Antibody substitutions at the surface of a PaaX-like domain protein

The target is a PaaX-like C-terminal domain-containing protein: MVHHLRFFFEAGVDTPLWPEDMASPYGYPCDLARLPISRETRDELARLSEWYQSSIDWDYPPNPSPWSDEESRRFKQQALGALDVLRRELGAGFVVRDESLL

The starting binder is an antibody Fv: VH: QVQLQQSGPRLVRPSQTLSLTCAISGDSLAIGLSISSWIRQSPSRGLEWLGRTYTKYGGKNDYAVSVKSRITVNPDTSRNQFTLQLNSVTPEDTALYYCARTGKVYRREFDAFAYWGQGTLVTVSS VL: QSALTQPASVSGSPGQSITISCTGTSSNIGGYDYVSWYQQHPDKAPKVLLYEVSKRASGVSSRFSGSKSGNTASLTISGLQAEDQADYHCSSLDSNLETVFGGGTKLTVL

Predicted structure:
């Protein structure tokens, strides 16, 4: 069986990895400890999720992001790098759809 | 797939309270920051934003000045729904009411209504 | 009166390009880049096409594009198709952080 996961960051959420639906055995969003990935990858995904929270104006979330264009580009590059590592570690038993860059 | 399903009465008497509910499926209102709005549509005024509420954010709701004294919008995370209450209605409140929610936060779509309910035509009449 | 001004109707032939304007003030369109566009077919809820002036929502054809100059935002539909016949609404955030809408534009495909 091939498991399908979704990769996207969300305000107020501490991981970017999501199942296809809410009934998943991996949790909603995914509990990274239930997945066959390294501690280093879990820590990197957590770091990126925390960094993403700084893109939200928490005084009034509808306001423009405090990030400059350069910070947005740096984040995107690092998020793509983490997705590549995540895909390699999960292997053929998983398919991860990148929903973060659409 | 995220869907919004509305419920509530379609006929309300003047001076009473209009109450509508919007139930969410395919996503959780309790997970992450959520922005949920009510919008109405009438031939004379077109689309009219009424207000919004938040989860995971400690700030106040935002309401349109035209209805601010009469409106309450609340999330109900335990039932995965949010509600509209509009007090002291008049025939001018007759409209097609929509619930709506913003899209994915990463793309900063807070000001875009990516998900809409099916609409509820509410008539305010004696 | 709507806070944003749109033409009441526009028309075009299949394959042509058309543009719908949305004019506000410095308190909304002129001051912020929070312009969105919605397509609404009869008896259906609006569907978001564009947000943040020019960004396409997921699944929206590249035939739809948006721009802004001063206090006026524009939606351009290229390669017009029969299914594009609908009402189109613009919106903007204003200086009071309220969402304001245009009056809507009925697009007829001839």
């Amino acid at each position: 069986m091939v498991h399908h996961l979704r990769f996207f960051f969300e305000a107020g959420v501490d991981t970017p990895l999501w199942p296809e639906d809410m009934a998943s055995p991996y949790g909603y969003p995914c509990d990274l400890a239930r997945l066959p990935i390294s501690r280093e990858t879990r820590d990197e995904l957590a770091r990126l999720s925390e960094w993403y929270q700084s893109s939200i104006d928490w005084d009034y979330p509808p306001n423009p992001s405090p990030w400059s264009d350069e910070e947005s580009r740096r984040f995107k590059q690092q998020a793509l790098g983490a997705l590549d590592v995540l895909r390699r570690e999960l292997g053929a038993g998983f398919v991860v759809r990148d929903e973060s860059l659409l | 797939q995220v869907q919004l399903q509305q419920s509530g009465p379609r006929l309300v008497r003047p001076s009473q309270t209009l109450s509508l509910t919007c139930a969410i499926s395919g996503d959780s209102l309790a997970i992450g920051l959520s922005i949920s709005s009510w919008i109405r549509q009438s031939p004379s005024r077109g689309l009219e934003w009424l207000g919004r509420t938040y989860t995971k954010y400690g700030g106040k709701n935002d309401y349109a000045v035209s209805v601010k004294s009469r409106i309450t919008v609340n999330p109900d995370t335990s039932r995965n729904q949010f509600t509209l209450q509009l007090n002291s209605v008049t025939p001018e409140d007759t409209a097609l009411y929509y619930c709506a929610r913003t899209g994915k936060v990463y793309r900063r779509e807070f000001d875009a209504f990516a998900y809409w309910g099916q609409g509820t035509l509410v008539t305010v009449s004696s | 009166q709507s806070a944003l001004t749109q033409p009441a109707s526009v028309s075009g032939s299949p394959g042509q390009s058309i543009t719908i304007s949305c004019t506000g003030t410095s308190s909304n369109i002129g001051g912020y880049d929070y312009v969105s566009w919605y397509q609404q077919h009869p008896d259906k809820a609006p569907k978001v096409l564009l947000y943040e002036v020019s960004k396409r929502a997921s699944g929206v054809s590249s035939r739809f594009s948006g721009s802004k100059s001063g206090n006026t935002a524009s939606l351009t539909i290229s390669g017009l198709q029969a299914e594009d016949q609908a009402d189109y609404h613009c919106s903007s955030l204003d200086s009071n952080l309220e969402t304001v809408f245009g009056g809507g534009t009925k697009l007829t495909v001839l």

The site consists mostly of target loops, including Phe9 to Val13 and the aromatic, proline-rich stretch from Trp58 to Asn63. Numbering is sequential along each chain. Antibody residues are marked heavy or light, and unmarked residues belong to the target. All structures and binding effects come from computation, not measurement. Each design is compared with the reference, the best design so far, and its substitutions carry forward only if it becomes the reference.

The first design puts tyrosine in place of heavy Arg108, which grazes Ser55 and Ser65. Computed binding goes down sharply. No reliable pose emerges, so the cause is unclear.

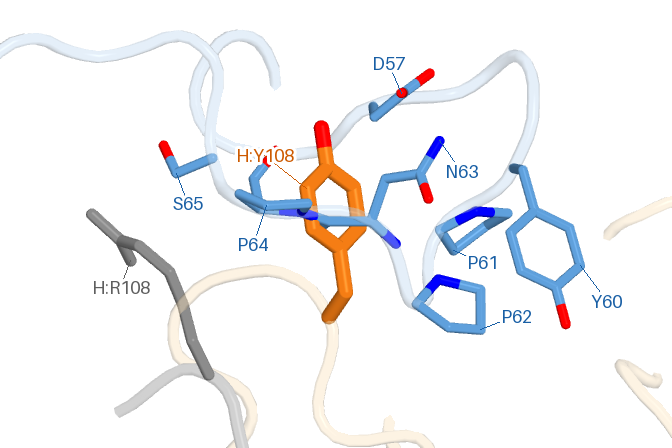
Tyrosine (orange) in place of heavy Arg108 (gray), overlaid on the reference pose, with target Asp57 and Tyr60 to Ser65 (blue). Dashes in these pictures mark polar contacts in a single prediction; the discussion ignores those that don't recur across predictions.

The next design has threonine in place of heavy Asp27, methionine in place of heavy Leu33 and tryptophan in place of heavy Tyr57. The old residues hydrogen-bond to Tyr28, the Ala11 backbone and the Asp59 backbone, respectively. Computed binding is essentially unchanged. Methionine keeps the Ala11 bond and tryptophan lies along Trp58 to Pro61, perhaps offsetting the lost Tyr28 bond.

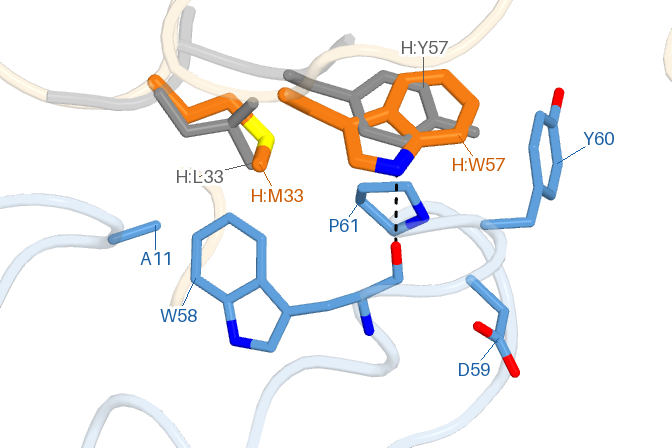
Tryptophan at heavy 57 and methionine at heavy 33, with target Ala11 and Trp58 to Pro61.

In CDR-L1, histidine takes the place of light Tyr34, which only brushes Pro62, Asn63 and Pro64. Computed binding goes up sharply, and this design becomes the reference. Histidine rests against Tyr60 and Pro62 and hydrogen-bonds to Asn63, while heavy Ile35 gains contact with Pro62. The smaller polar ring may seat this loop better.

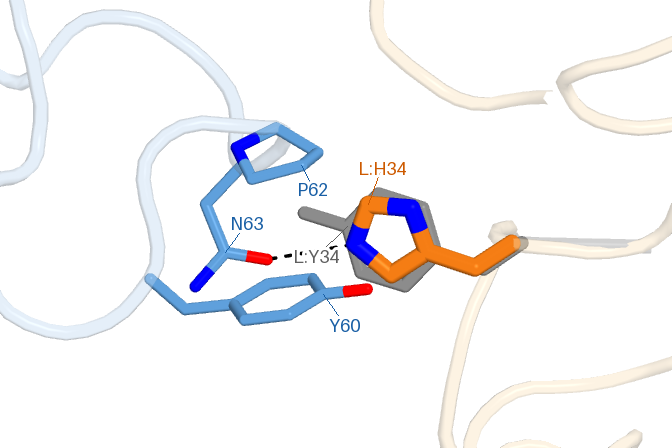
Histidine in place of light Tyr34, the old binder overlaid on the new pose, with target Tyr60, Pro62 and Asn63.

Tyrosines then replace heavy Leu33, which contacts Ala11, Trp58 and Pro61, and heavy Phe110, which lies against Pro61 and Pro62. The pair sends computed binding far down. Heavy Tyr110 keeps both proline contacts, but heavy Tyr33 loses Trp58 and the backbone hydrogen bond to Ala11. These losses are a plausible cause, though neither substitution is tested alone.

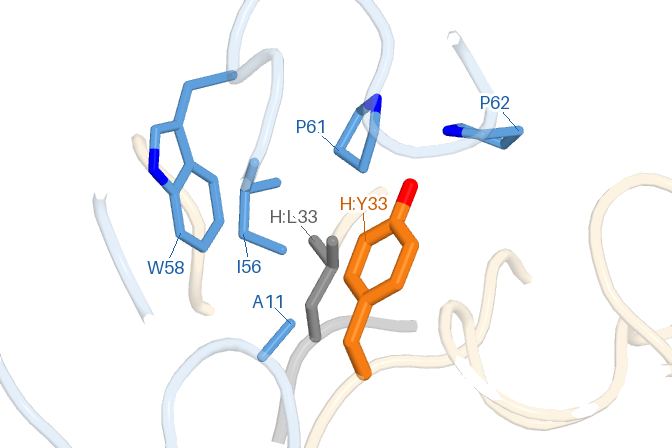
Tyrosine in place of heavy Leu33, with target Ala11, Trp58 and Pro61.

Another design pairs tyrosine in place of heavy Phe110 with asparagine in place of heavy Tyr54; both old rings touch Pro61. Computed binding goes down steeply, and there is no dependable pose to interpret. Heavy Tyr110 is shared with the previous design, which makes it a suspect.

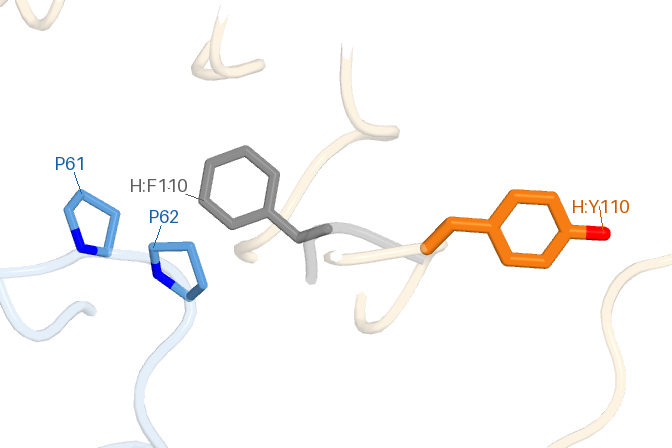
Tyrosine in place of heavy Phe110, overlaid on the reference pose, with target Pro61 and Pro62.

In CDR-H3, asparagine replaces heavy Lys104, which grazes Glu10, and glutamate replaces heavy Tyr106, which hydrogen-bonds to Arg6 and leans on Phe8. Computed binding goes down by a wide margin. Neither new residue holds a stable contact, and the shifted pose takes heavy Phe110 off the prolines. Added negative charge may also be unwelcome near Glu10 and Glu99.

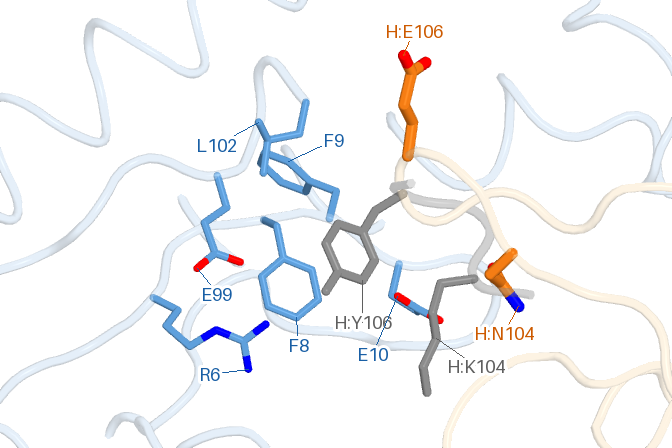
Glutamate at heavy 106 and asparagine at heavy 104, with target Arg6, Phe8, Glu10 and Glu99.

Lysine in place of heavy Arg52 comes with glycine in place of heavy Val105. The arginine brushes Tyr60, and the valine skims Glu10, Ala11, Tyr52 and Ile56. Computed binding drops heavily. Glycine could loosen CDR-H3, but the pose is too uncertain to say.

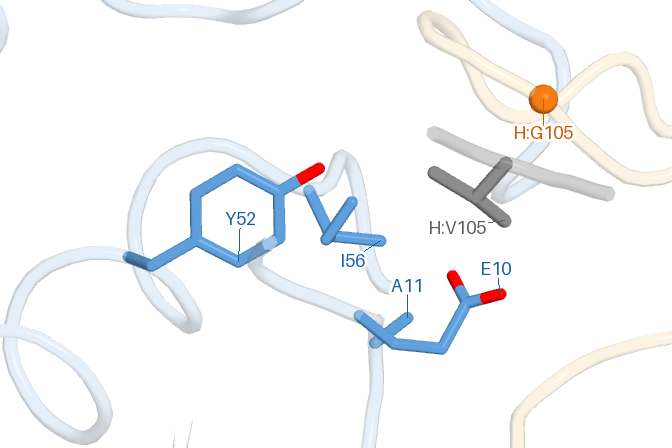
Glycine in place of heavy Val105, overlaid on the reference pose, with target Glu10, Ala11, Tyr52 and Ile56.

A single substitution puts isoleucine in place of heavy Phe110, the ring against Pro61 and Pro62. Computed binding goes down. Isoleucine finds no lasting contact, the pose moves and heavy Tyr106 loses its bond to Arg6. In this reference, the shorter side chain apparently cannot reach the prolines.

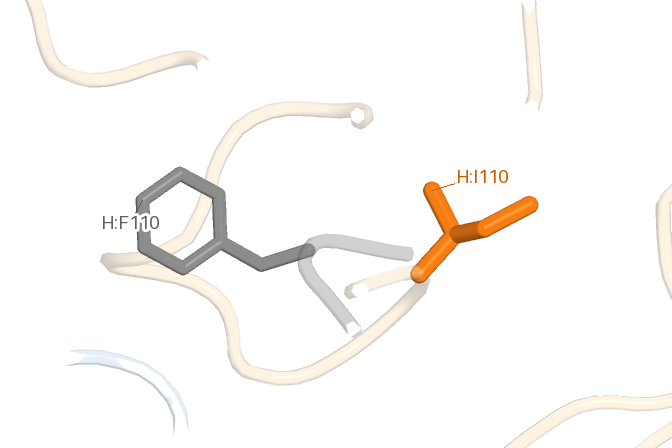
Isoleucine in place of heavy Phe110, the old binder overlaid on the new pose, with no target residue near enough to draw.

Phenylalanine replaces heavy Leu33, which sits among Ala11, Trp58 and Pro61, while tryptophan replaces light Leu93, which touches Tyr60. Together they bring computed binding down. Both keep the old contacts and tryptophan adds Pro62, but the pose shifts, parting light His34 from Tyr60 and heavy Ile35 from Pro62. The added bulk may displace these neighbours, despite new hydrogen bonds to Tyr60 elsewhere.

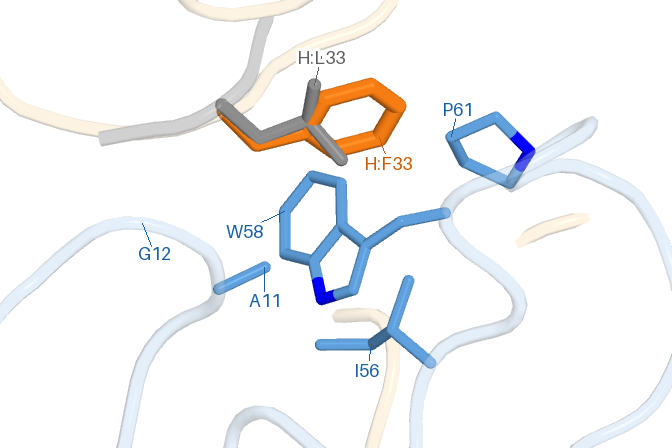
Phenylalanine in place of heavy Leu33, with target Ala11, Trp58 and Pro61.

Next, valine takes the place of heavy Gly32, which skims Ala11, Gly12 and Val13. The result is a large fall in computed binding. Valine contacts Glu10, and heavy Ile31 loses Pro29. CDR-H1 may need glycine's small size or backbone freedom here.

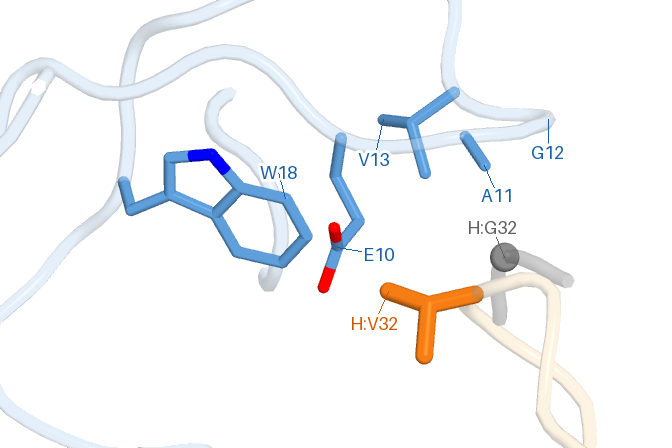
Valine in place of heavy Gly32, with target Glu10 to Val13 and Trp18.

Proline goes in place of heavy Leu33, whose backbone hydrogen-bonds to that of Ala11. Computed binding goes far down. Proline touches Glu10 and Ala11, but the bond and the contacts with Trp58 and Pro61 disappear, probably because proline lacks both an amide hydrogen and leucine's reach.

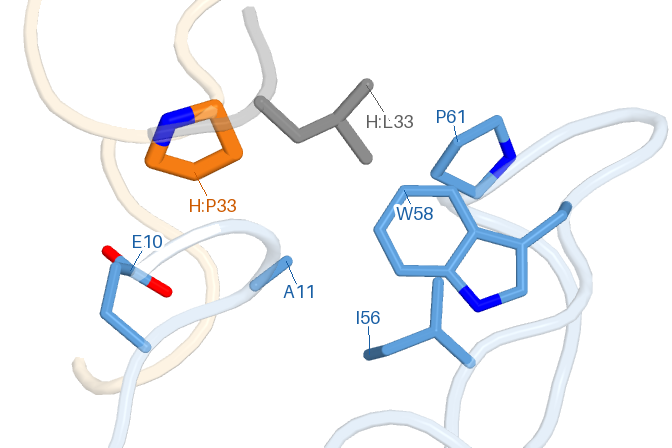
Proline in place of heavy Leu33, with target Glu10, Ala11, Trp58 and Pro61.

Asparagine replaces heavy Gly32, beside Ala11 to Val13, and phenylalanine replaces heavy Tyr57, which in this reference hydrogen-bonds to the backbone of Trp58 and Asp59. Computed binding goes down. Phenylalanine still leans on Trp58 without those bonds, and asparagine merely grazes Glu10, Trp18 and Tyr28. Losing either the glycine or the hydroxyl could be responsible.

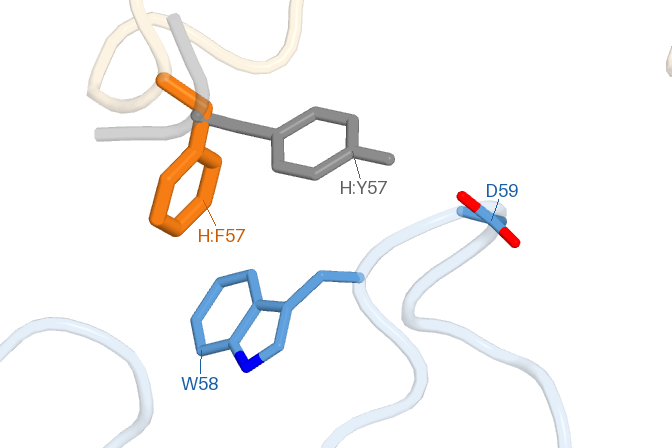
Phenylalanine in place of heavy Tyr57, with target Trp58 and Asp59.

Leucine in place of heavy Thr102 is combined with isoleucine in place of heavy Glu109; neither old residue touches the target consistently. Computed binding goes up, making this the reference. Both new side chains sit loosely by Pro62. In the shifted pose, heavy Lys104 forms a salt bridge with Glu10 and heavy Ile35 reaches Pro61, while heavy Tyr106 leaves Arg6 and Phe8. The gain may come mostly from this repositioning.

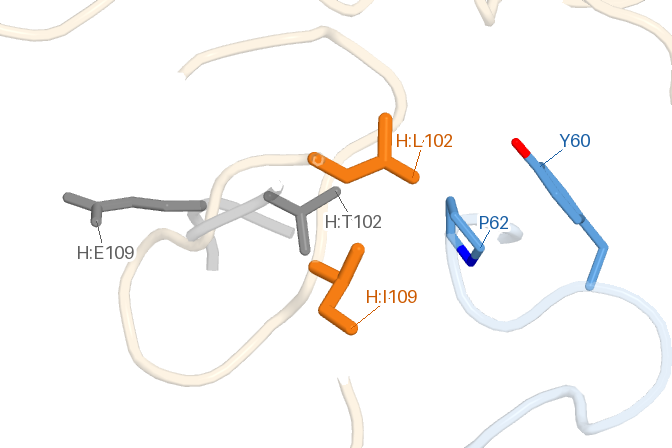
Leucine at heavy 102 and isoleucine at heavy 109, with target Tyr60 and Pro62.

Isoleucines replace heavy Tyr57 and heavy Phe110, and leucine replaces heavy Tyr106. In this reference, heavy Tyr57 contacts Trp58 and bonds to its backbone, heavy Phe110 only brushes Pro62, and heavy Tyr106 has no stable partner. Computed binding goes up, and all three substitutions enter the reference. Heavy Leu106 meets Leu101, a hydrophobic contact that may explain the gain, and heavy Ile57 stays against Trp58 without the bond. Heavy Ile110, unfavorable earlier, is perhaps tolerated because the ring it replaces has little contact left to lose.

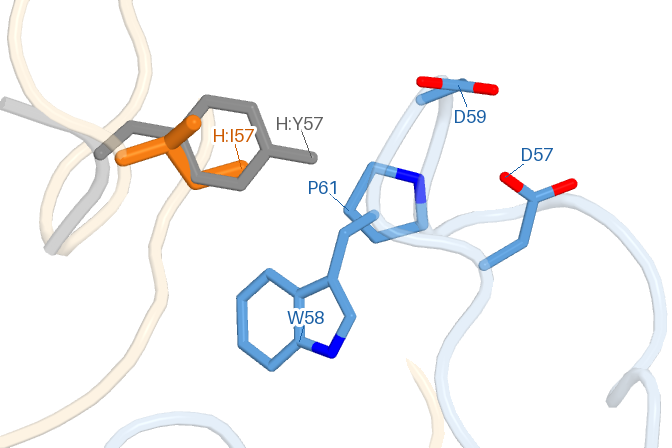
Isoleucine in place of heavy Tyr57, with target Asp57, Trp58, Asp59 and Pro61.

Glycines take the place of heavy Leu106, which touches Leu101, and light Leu97, which touches Tyr60. Computed binding stays about level, and the reference stands. Both contacts vanish, while heavy Arg107 moves its salt bridge from Glu99 to Glu10. Either the leucines contribute little or the rearrangement compensates.

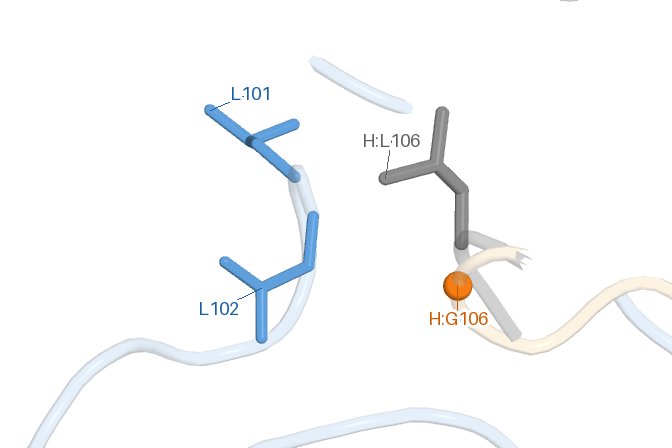
Glycine in place of heavy Leu106, with target Leu101 and Leu102.

Another design has leucine in place of heavy Ile31, glycine in place of heavy Arg107 and tyrosine in place of light His34. The isoleucine contacts Trp18 and Tyr28, and the histidine Pro62 and Asn63. The arginine, though near the like-charged Arg6, lies on Phe8 and pairs with Glu99. Computed binding goes down sharply. Leucine keeps both contacts and tyrosine hydrogen-bonds to Pro62 and Asn63, but glycine only grazes Tyr52. Losing the arginine is a likely cause, although the earlier result at light 34 suggests that tyrosine also costs something.

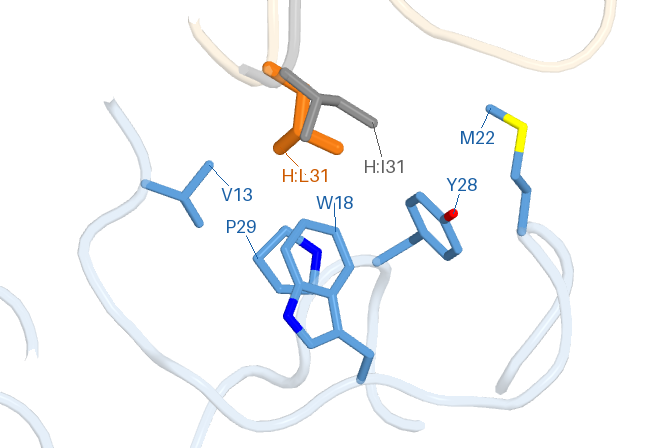
Leucine in place of heavy Ile31, with target Trp18, Tyr28 and Pro29.

The best design carries light His34 and heavy Ile57, Leu102, Leu106, Ile109 and Ile110, and its computed binding is far above that of the start: VH: QVQLQQSGPRLVRPSQTLSLTCAISGDSLAIGLSISSWIRQSPSRGLEWLGRTYTKIGGKNDYAVSVKSRITVNPDTSRNQFTLQLNSVTPEDTALYYCARLGKVLRRIIDAFAYWGQGTLVTVSS VL: QSALTQPASVSGSPGQSITISCTGTSSNIGGYDHVSWYQQHPDKAPKVLLYEVSKRASGVSSRFSGSKSGNTASLTISGLQAEDQADYHCSSLDSNLETVFGGGTKLTVL

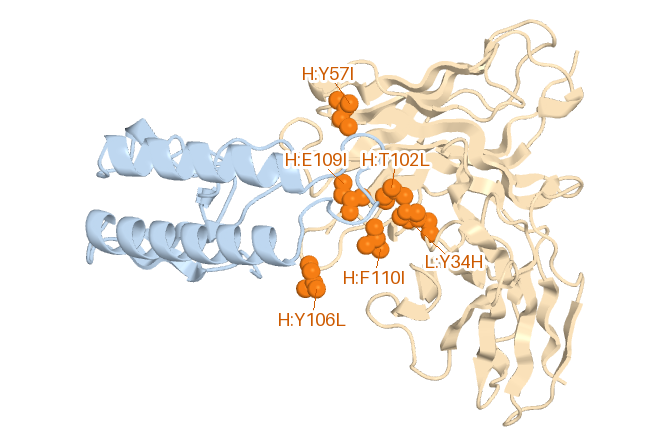
The final complex, with the target pale blue, the binder pale orange and side chains that differ from the start as orange spheres.

The predictions favor a binder that surrounds the Trp58 to Asn63 loop with mostly hydrophobic side chains: heavy Leu33, Ile35, Tyr54 and Ile57, and light Leu93. Hydrogen bonds complete this patch, from heavy Lys60 to the Asp59 backbone, heavy Asp111 to Tyr60 and light His34 to Asn63. That histidine is the only gain traced to a single substitution. In CDR-H1, the predictions favor an aliphatic residue at heavy 31 against Trp18 and Tyr28, glycine at heavy 32, and leucine or possibly methionine at heavy 33, with its backbone bonded to Ala11. In CDR-H3, they favor positive charges at heavy 104 and 107, facing Glu10 and Glu99, and a hydrophobic pair at heavy 102 and 109.

They disfavor valine at heavy 32, proline at heavy 33, tyrosine at heavy 108, and shortening heavy Phe110 while its ring lies on the prolines. On weaker evidence from combined substitutions, they also disfavor aromatic rings at heavy 33, tyrosine at heavy 110, glutamate at heavy 106 and glycine at heavy 105 or 107.